# Editing a nanobody against an archease domain-containing protein

The target is an archease domain-containing protein from Anaerolineaceae.

Target sequence: MILSGYEEVEHTADVALRVWGEDFFDLLKQSARGMYALMGIKRKHGQKTEVSFEIDPGSMEMQLVDFLNELLFMIDDKAIYFDNFSLLNSMDVLVVSAIGHKIESYQRSIKAVTFHNLDITETKTGCETTITFDV

Starting nanobody, numbered sequentially along the chain: QVQLVESGGGLVRTGGSLRLSCAASGSTSNIGAMKWYRQAPGLQREWIATILEDGDVVYASSVEGRFTGSRENEETVYLYLNNLEPEDTAVYYCEVRMKIGRKSYWGQGTQVTVSS

This is the structural model for those sequences.
């Protein structure tokens, strides 16, 4: 029984992921892992960095899109991707910490995460969605 | 507003080499990484390389080892195309995404044609 994960969904022009998690934060983590897997990232060995991300309040869909687009920006601007996500609770702002790694190469660029057909829904075991990427 | 102009394309035989340039002008103080793409007729635009502000380069796996990127300054990057094959025929584009506001700007492209 796999309580959280991701899988690729094929499209003609864009790439999509089906993602599921035990809760919203787990969904964010699986979405990040799935997005990186689609890109085919190779890690450059070296020093790790710890960073925090602030995610502005909004719907779960807005927060998911903002989170993933911030991760894409870090790839484009710093050649860094992240794992080891942890939730730092906040009354007004969702704060996520993670461990950053330098990128050696990747197979596919992703331009953006879109709202196209994005609908986060509750399931018996948590939540799920399908994410469409602009490549 | 930032404007990008690619240059250096042309006709070259298989096995040849070219150097492409991308020069940014306008409000350039907020430029971060500069990226190279290409688009062959009838195909989707393909990412090739990202040249970071500090000059480090990340390559697409498909071109690693044959293409080399470099950065002269905050506004100018190059792409050296080596061991060219007919499959490399495409319009080559430069893109920049601004660090603040994250708006993207594209150049008009420069044509590379590789003959047998």
């Amino acid at each position: 029984m796999i309580l959280s994960g991701y899988e690729e969904v094929e499209h003609t022009a864009d790439v999509a992921l089906r993602v599921w998690g035990e809760d919203f934060f787990d969904l964010l983590k699986q979405s990040a892992r799935g997005m990186y897997a689609l890109m085919g990232i190779k890690r450059k060995h070296g020093q790790k960095t710890e960073v925090s991300f602030e995610i502005d309040p909004g719907s779960m869909e807005m927060q998911l899109v903002d989170f993933l687009n911030e991760l894409l920006f870090m790839i484009d601007d710093k050649a860094i991707y992240f794992d080891n996500f942890s939730l730092l609770n906040s009354m007004d702002v969702l704060v996520v910490s993670a461990i950053g790694h330098k990128i050696e190469s990747y197979q596919r660029s992703i331009k953006a995460v879109t709202f196209h057909n994005l609908d986060i829904t509750e399931t018996k075991t948590g939540c799920e969605t399908t994410i469409t990427f602009d490549v | 507003q930032v404007q990008l102009v690619e240059s250096g394309g042309g006709l070259v035989r298989t096995g040849g080499s070219l150097r492409l340039s991308c020069a940014a002008s306008g409000s350039t103080s907020n430029i971060g990484a500069m990226k190279w793409y290409r688009q062959a007729p009838g195909l989707q635009r393909e990412w090739i390389a990202t040249i970071l502000e500090d000059g480090d380069v990340v390559y697409a796996s498909s071109v690693e080892g044959r293409f080399t990127g470099s950065r002269e300054n905050e506004e100018t990057v190059y792409l050296y195309l080596n061991n060219l094959e007919p499959e490399d025929t495409a319009v080559y584009y430069c893109e920049v995404r601004m660090k603040i506001g994250r708006k993207s700007y594209w150049g008009q492209g420069t044509q590379v044609t590789v003959s047998s």

All structures and outcomes described here are computed predictions, and none has been measured.

1. What does Lys35Arg/Val58Ile/Arg97Lys do to the starting nanobody? Its Lys35 in CDR1 and Arg97 in CDR3 form salt bridges with target Asp76, and Arg97 also hydrogen bonds to the backbone of target Lys111. Val58 in CDR2 rests against target Ser105 and Tyr106. The variant is predicted to bind worse, so the starting design remains the running best. It cannot be placed reliably on the target, and no single edit can be blamed.

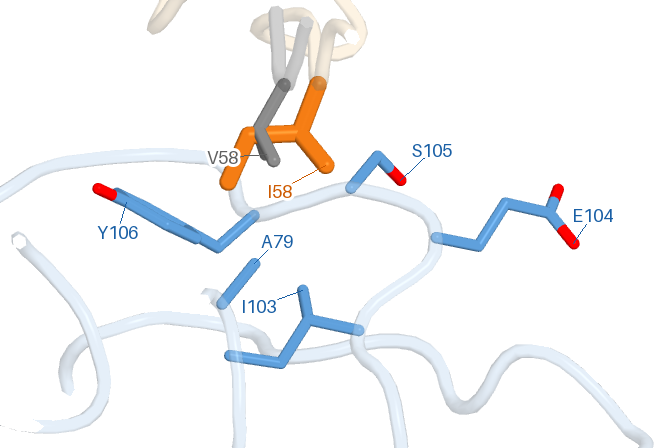
Val58Ile is shown near target Ala79 and Ile103 to Tyr106, with the old side chain gray, the new one orange and target residues blue. Dashes in these pictures mark polar contacts in a single prediction; the text goes by what most predictions agree on, which may be fewer bonds.

2. How does Val58Ile fare alone? It adds a carbon to the valine lying against target Ser105 and Tyr106. Predicted binding is worse, and the edit is dropped. The variant's placement is uncertain, but one possibility is that this stretch of the target leaves little room for a larger side chain.

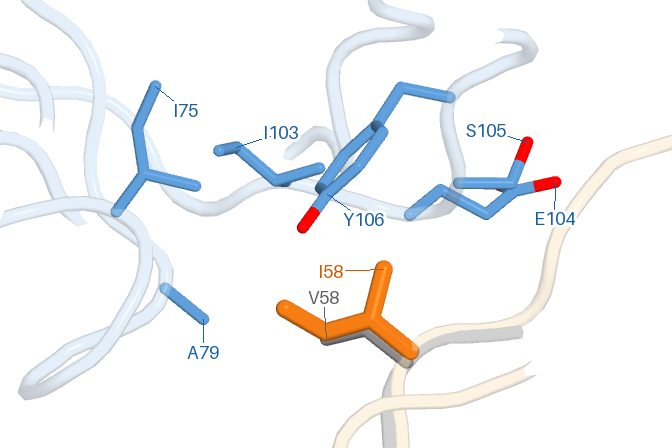
Val58Ile is shown with target Ile75, Ala79 and Ile103 to Tyr106.

3. What follows from Arg97Leu/Lys99Arg/Ser104Thr in CDR3? Arg97 engages target Asp76 and the Lys111 backbone, Lys99 grazes target Phe73 and Asp77, and binder Ser104 has no lasting contact. This variant is predicted to bind better and becomes the running best, with all three edits carried forward. Leu97 gives up the polar interactions and nestles against target Phe73 and Asp76, while Arg99 and Thr104 behave much like their predecessors. Covering the aromatic ring with a nonpolar side chain may explain the gain, though the edits are not tested separately.

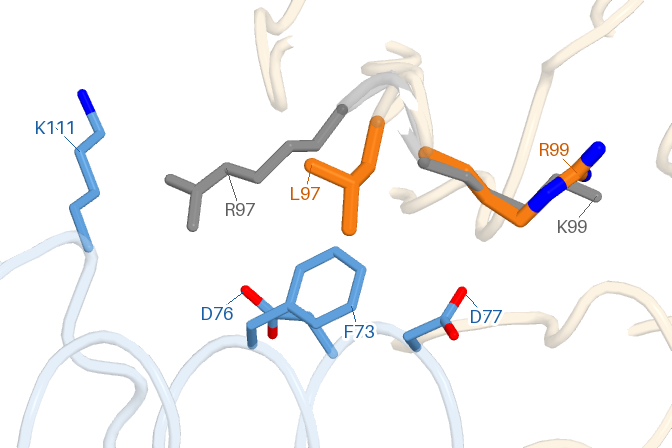
Arg97Leu/Lys99Arg is shown with target Phe73, Asp76, Asp77 and Lys111.

4. How does the running best respond to Lys35Phe/Asp56Thr/Arg99Tyr? Lys35 pairs with target Asp76, Asp56 in CDR2 pairs with target Lys102, and Arg99 brushes target Phe73 and Asp77. The variant is predicted to bind far worse and is set aside. No dependable arrangement of the complex emerges. Removing charged partners from both CDR1 and CDR2 is a likely cause, although each edit's share is unknown.

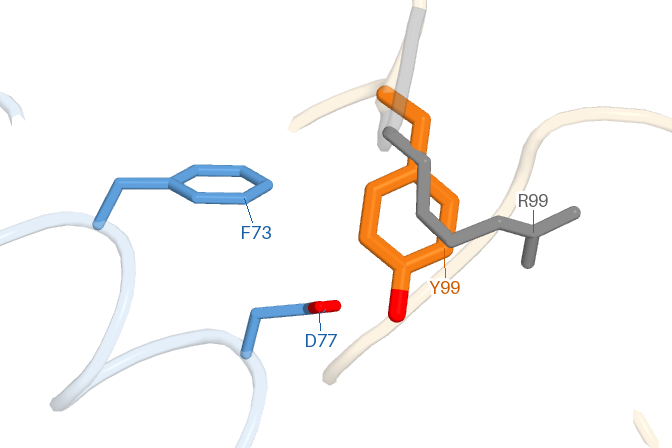
Arg99Tyr is laid onto the earlier design's pose, beside target Phe73 and Asp77.

5. What happens with Arg102Pro in CDR3? The arginine forms a salt bridge with target Glu70 and leans on target Phe73. Binding is predicted to be far worse, so arginine stays. The new contacts cannot be established. Proline has neither the charge nor the reach of arginine, so it probably cannot engage this target helix in the same way.

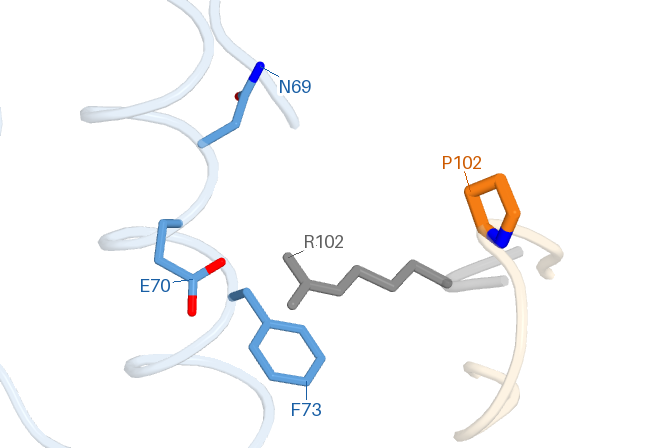
Arg102Pro is shown with target Asn69, Glu70 and Phe73.

6. What is the effect of Glu53Ala in CDR2? The glutamate sits close to target Asp77, which is also negatively charged. The variant is predicted to bind better and takes over as the running best. Ala53 makes no persistent contact with the target, so the gain probably comes from relieving repulsion. An edit can help without adding any contact of its own.

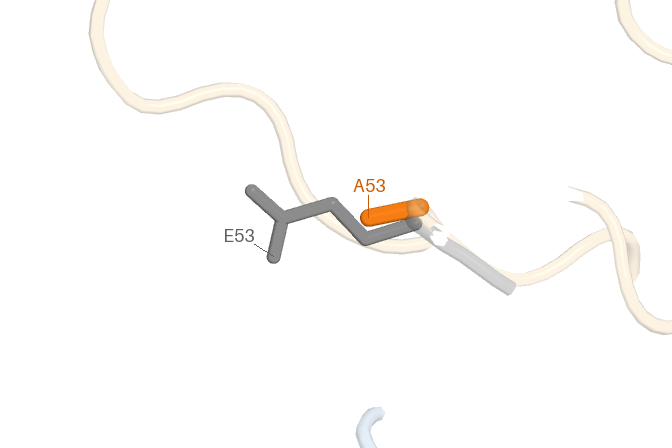
Glu53Ala is shown with no target residue close enough to draw.

7. How does Arg102Pro fare with Ala53 in place? The edit again removes the arginine that meets target Glu70 and Phe73. The prediction is for far worse binding, and the running best is unchanged. This variant has no reliable position on the target, which suggests that easing repulsion elsewhere cannot make up for losing the arginine.

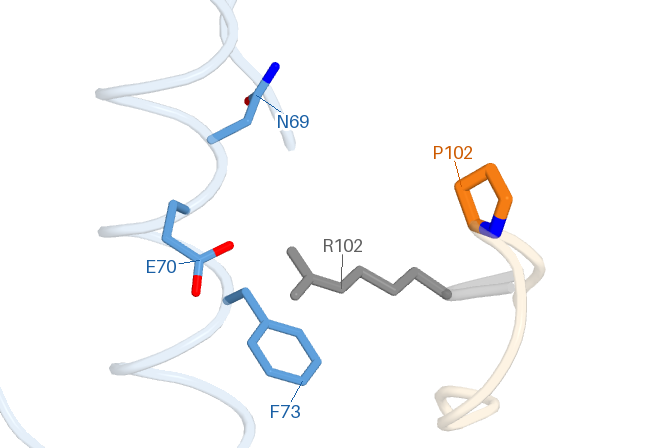
Arg102Pro appears beside target Asn69, Glu70 and Phe73.

8. What does Ala33Gly in CDR1 change? The alanine makes only glancing contact with target Asp76. Predicted binding is about the same, and the running best keeps Ala33. Glycine skims Asp76 just as lightly, so the methyl group seems to contribute little.

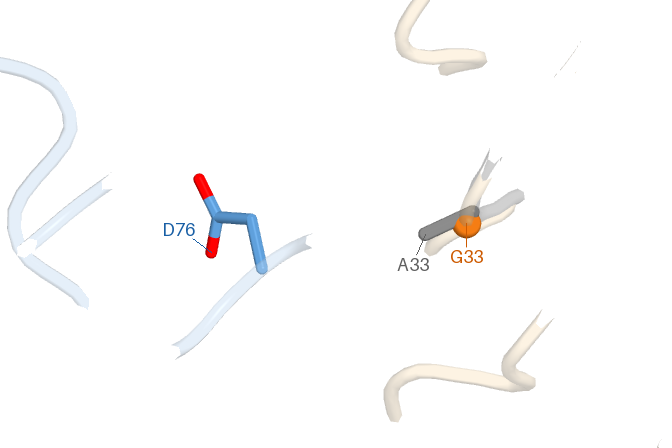
Ala33Gly is shown with target Asp76.

9. What comes of Arg102Gly? Here the side chain that reaches target Glu70 and Phe73 is removed altogether. The variant is predicted to bind far worse and is discarded. Its placement is too uncertain to assign contacts. Since flexible glycine and rigid proline both do poorly, the simplest inference is that the arginine side chain matters, although either replacement could also disturb the loop.

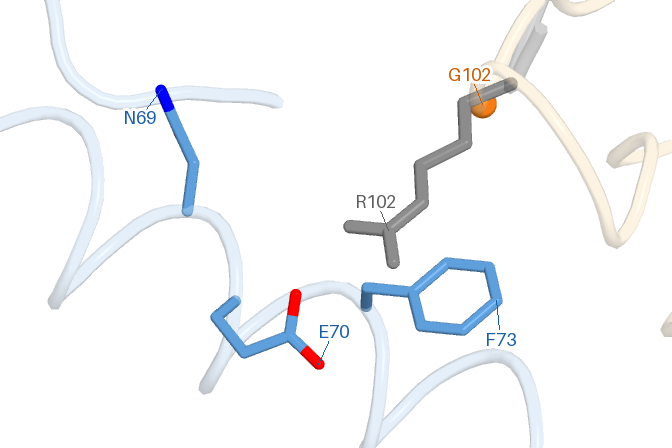
Arg102Gly is shown with target Asn69, Glu70 and Phe73.

10. How does Lys35Arg behave on its own? The lysine forms a salt bridge with target Asp76. This variant is predicted to bind worse, so Lys35 is retained. Arg35 still pairs with Asp76, and the contacts therefore do not explain the loss. Its broader charged group may fit the site less comfortably.

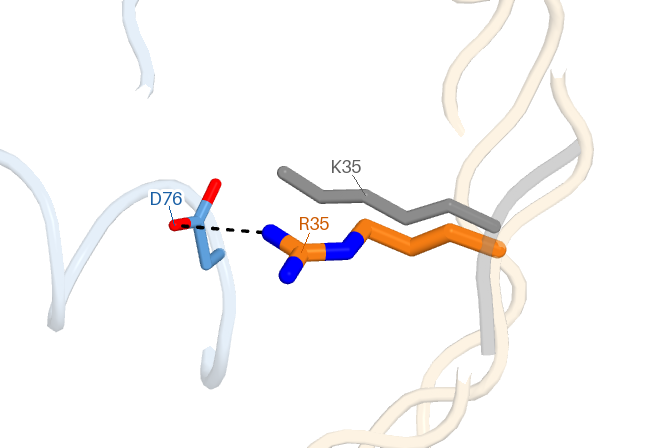
Lys35Arg is shown with target Asp76.

11. What does Leu52Ile do in CDR2? The leucine lies against target Lys78 and Ala79, at the end of a helix. Better binding is predicted, and this variant becomes the running best. Ile52 keeps those contacts and also reaches target Asp77. Elsewhere, binder Val58 now meets target Ala79 and Ile103, and framework Glu64 gains a hydrogen bond to target Ser105. Moving the side chain's branch closer to the backbone may let this whole face settle more snugly.

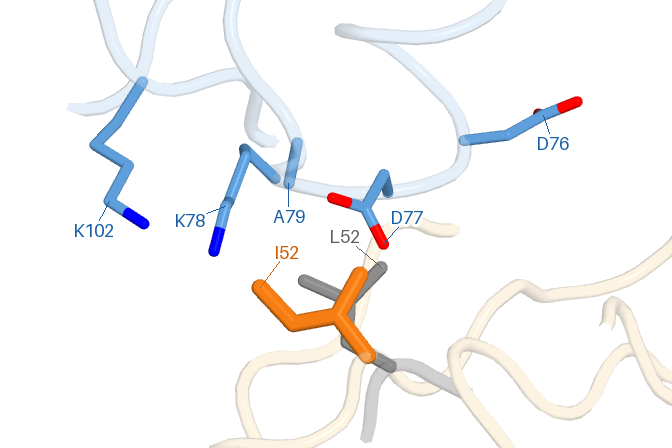
Leu52Ile is shown with target Asp76 to Ala79 and Lys102.

12. What does Arg102Pro do alongside Ile52? The arginine being replaced pairs with target Glu70 and rests on target Phe73. The variant is predicted to bind far worse, and the edit is not kept. Pro102 has no sustained contact with the target, and binder Leu97 loses its hold on Phe73 as well. Arg102 may thus help position the rest of CDR3 besides making its own contacts.

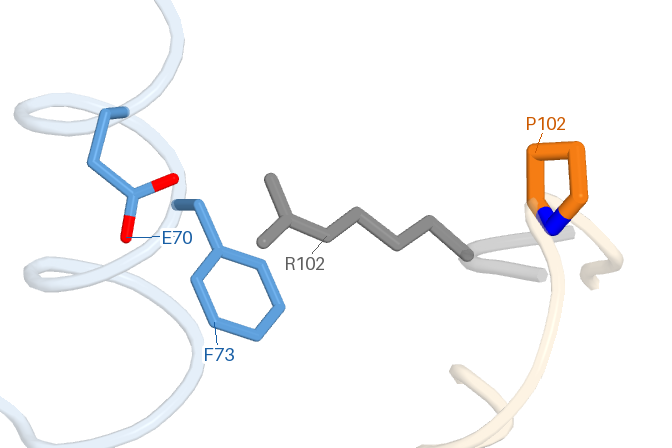
Arg102Pro is shown with target Glu70 and Phe73.

13. What is the result of Tyr59Leu in CDR2? The tyrosine's backbone hydrogen bonds to the backbone of target Glu104 and Tyr106. Predicted binding hardly changes, and Tyr59 stays. Leu59 keeps the bond to Tyr106 but not to Glu104, while binder Arg99 comes to rest against target Asp77. A position that works through its backbone may tolerate a different side chain, or the loss and gain may offset each other.

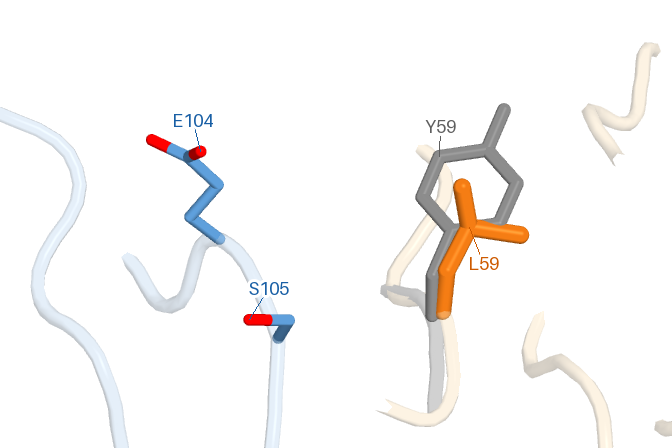
Tyr59Leu is shown with target Glu104 and Ser105.

14. How does Val57Thr in CDR2 compare? The valine only brushes target Lys44, Ile103 and Glu104. The variant is predicted to bind about as well as the running best, which keeps valine. Thr57 lightly contacts Lys44 and Glu104. This position appears peripheral enough to accept a polar side chain of similar shape.

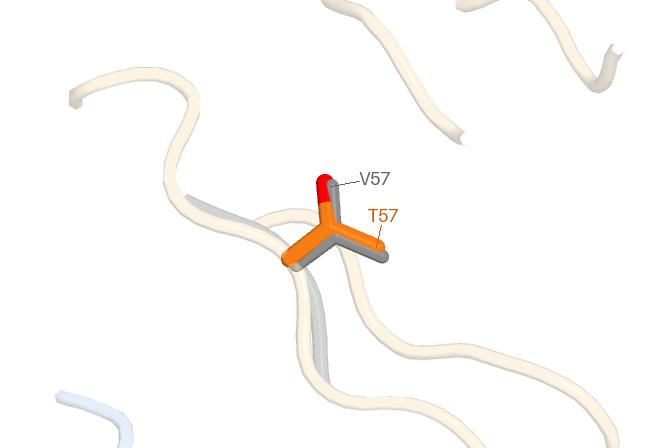
Val57Thr is shown with no target residue near enough to include.

15. What happens with Thr50Gly in CDR2? The threonine makes faint contact with target Asp76 and Tyr106. Binding is predicted to be worse, so Thr50 remains. Gly50 has no stable target contact. In the binder's framework, Ser61 also stops touching target Gln107, and Glu64 loses its hydrogen bond to target Ser105. Threonine may support the shape of the binding face despite having little direct contact.

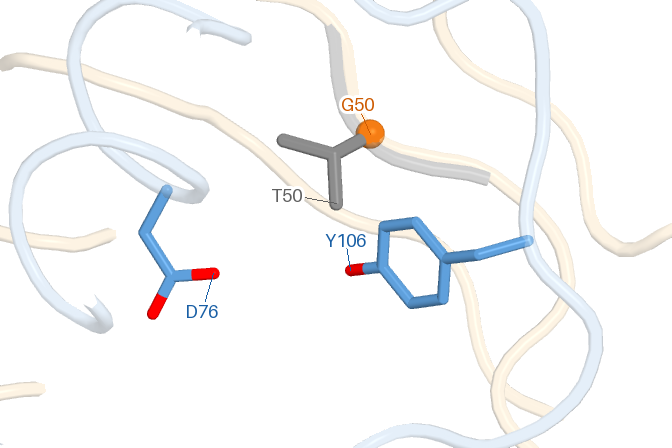
Thr50Gly is shown with target Asp76 and Tyr106.

The overall best is variant 11, which carries Leu52Ile/Glu53Ala/Arg97Leu/Lys99Arg/Ser104Thr. It is predicted to bind far better than the starting nanobody, with moderate confidence in the modelled interface.

Final sequence: QVQLVESGGGLVRTGGSLRLSCAASGSTSNIGAMKWYRQAPGLQREWIATIIADGDVVYASSVEGRFTGSRENEETVYLYLNNLEPEDTAVYYCEVLMRIGRKTYWGQGTQVTVSS

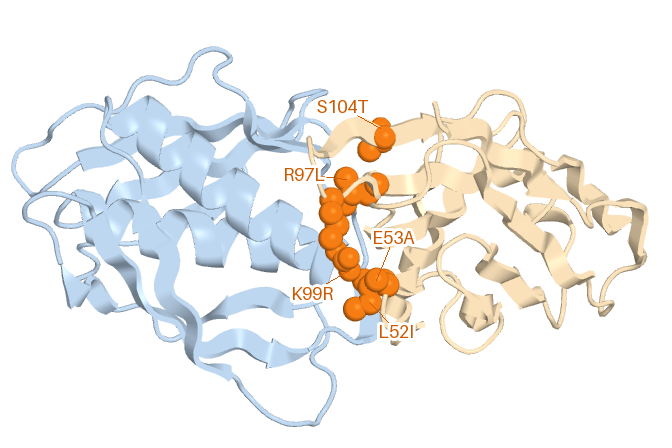
The whole final complex is shown with the target pale blue, the binder pale orange and the side chains that differ from the start as orange spheres.

The predictions favor a binder that meets the target's acidic helix with positive side chains. In the final design, Arg102 pairs with target Glu70, Lys35 with target Asp76, and Arg99 with target Asp77, although Arg99 also lies near the target's positive Lys78. Position 35 prefers lysine to arginine, and position 53 prefers neutral alanine to glutamate. Binder Asp56 supplies a negative partner for target Lys102.

Closely fitting nonpolar side chains are favored too: Ile52 at the end of the helix, and Val58 against target Ala79, Ile103, Ser105 and Tyr106. Leu97 joins Arg102 on target Phe73, though its benefit is seen only together with other edits. Along the target's strand, binder Tyr59 and Ser61 provide backbone hydrogen bonds, while framework Trp47 lies against target Tyr106 and Ser109. The replacements tried at binder positions 33, 57 and 59 make little predicted difference.

The predictions argue most strongly against replacing Arg102 with proline or glycine, and against stripping the charges from positions 35, 56 and 99 together. They also disfavor enlarging Val58 to isoleucine, trimming Thr50 to glycine and leaving an acidic side chain beside target Asp77.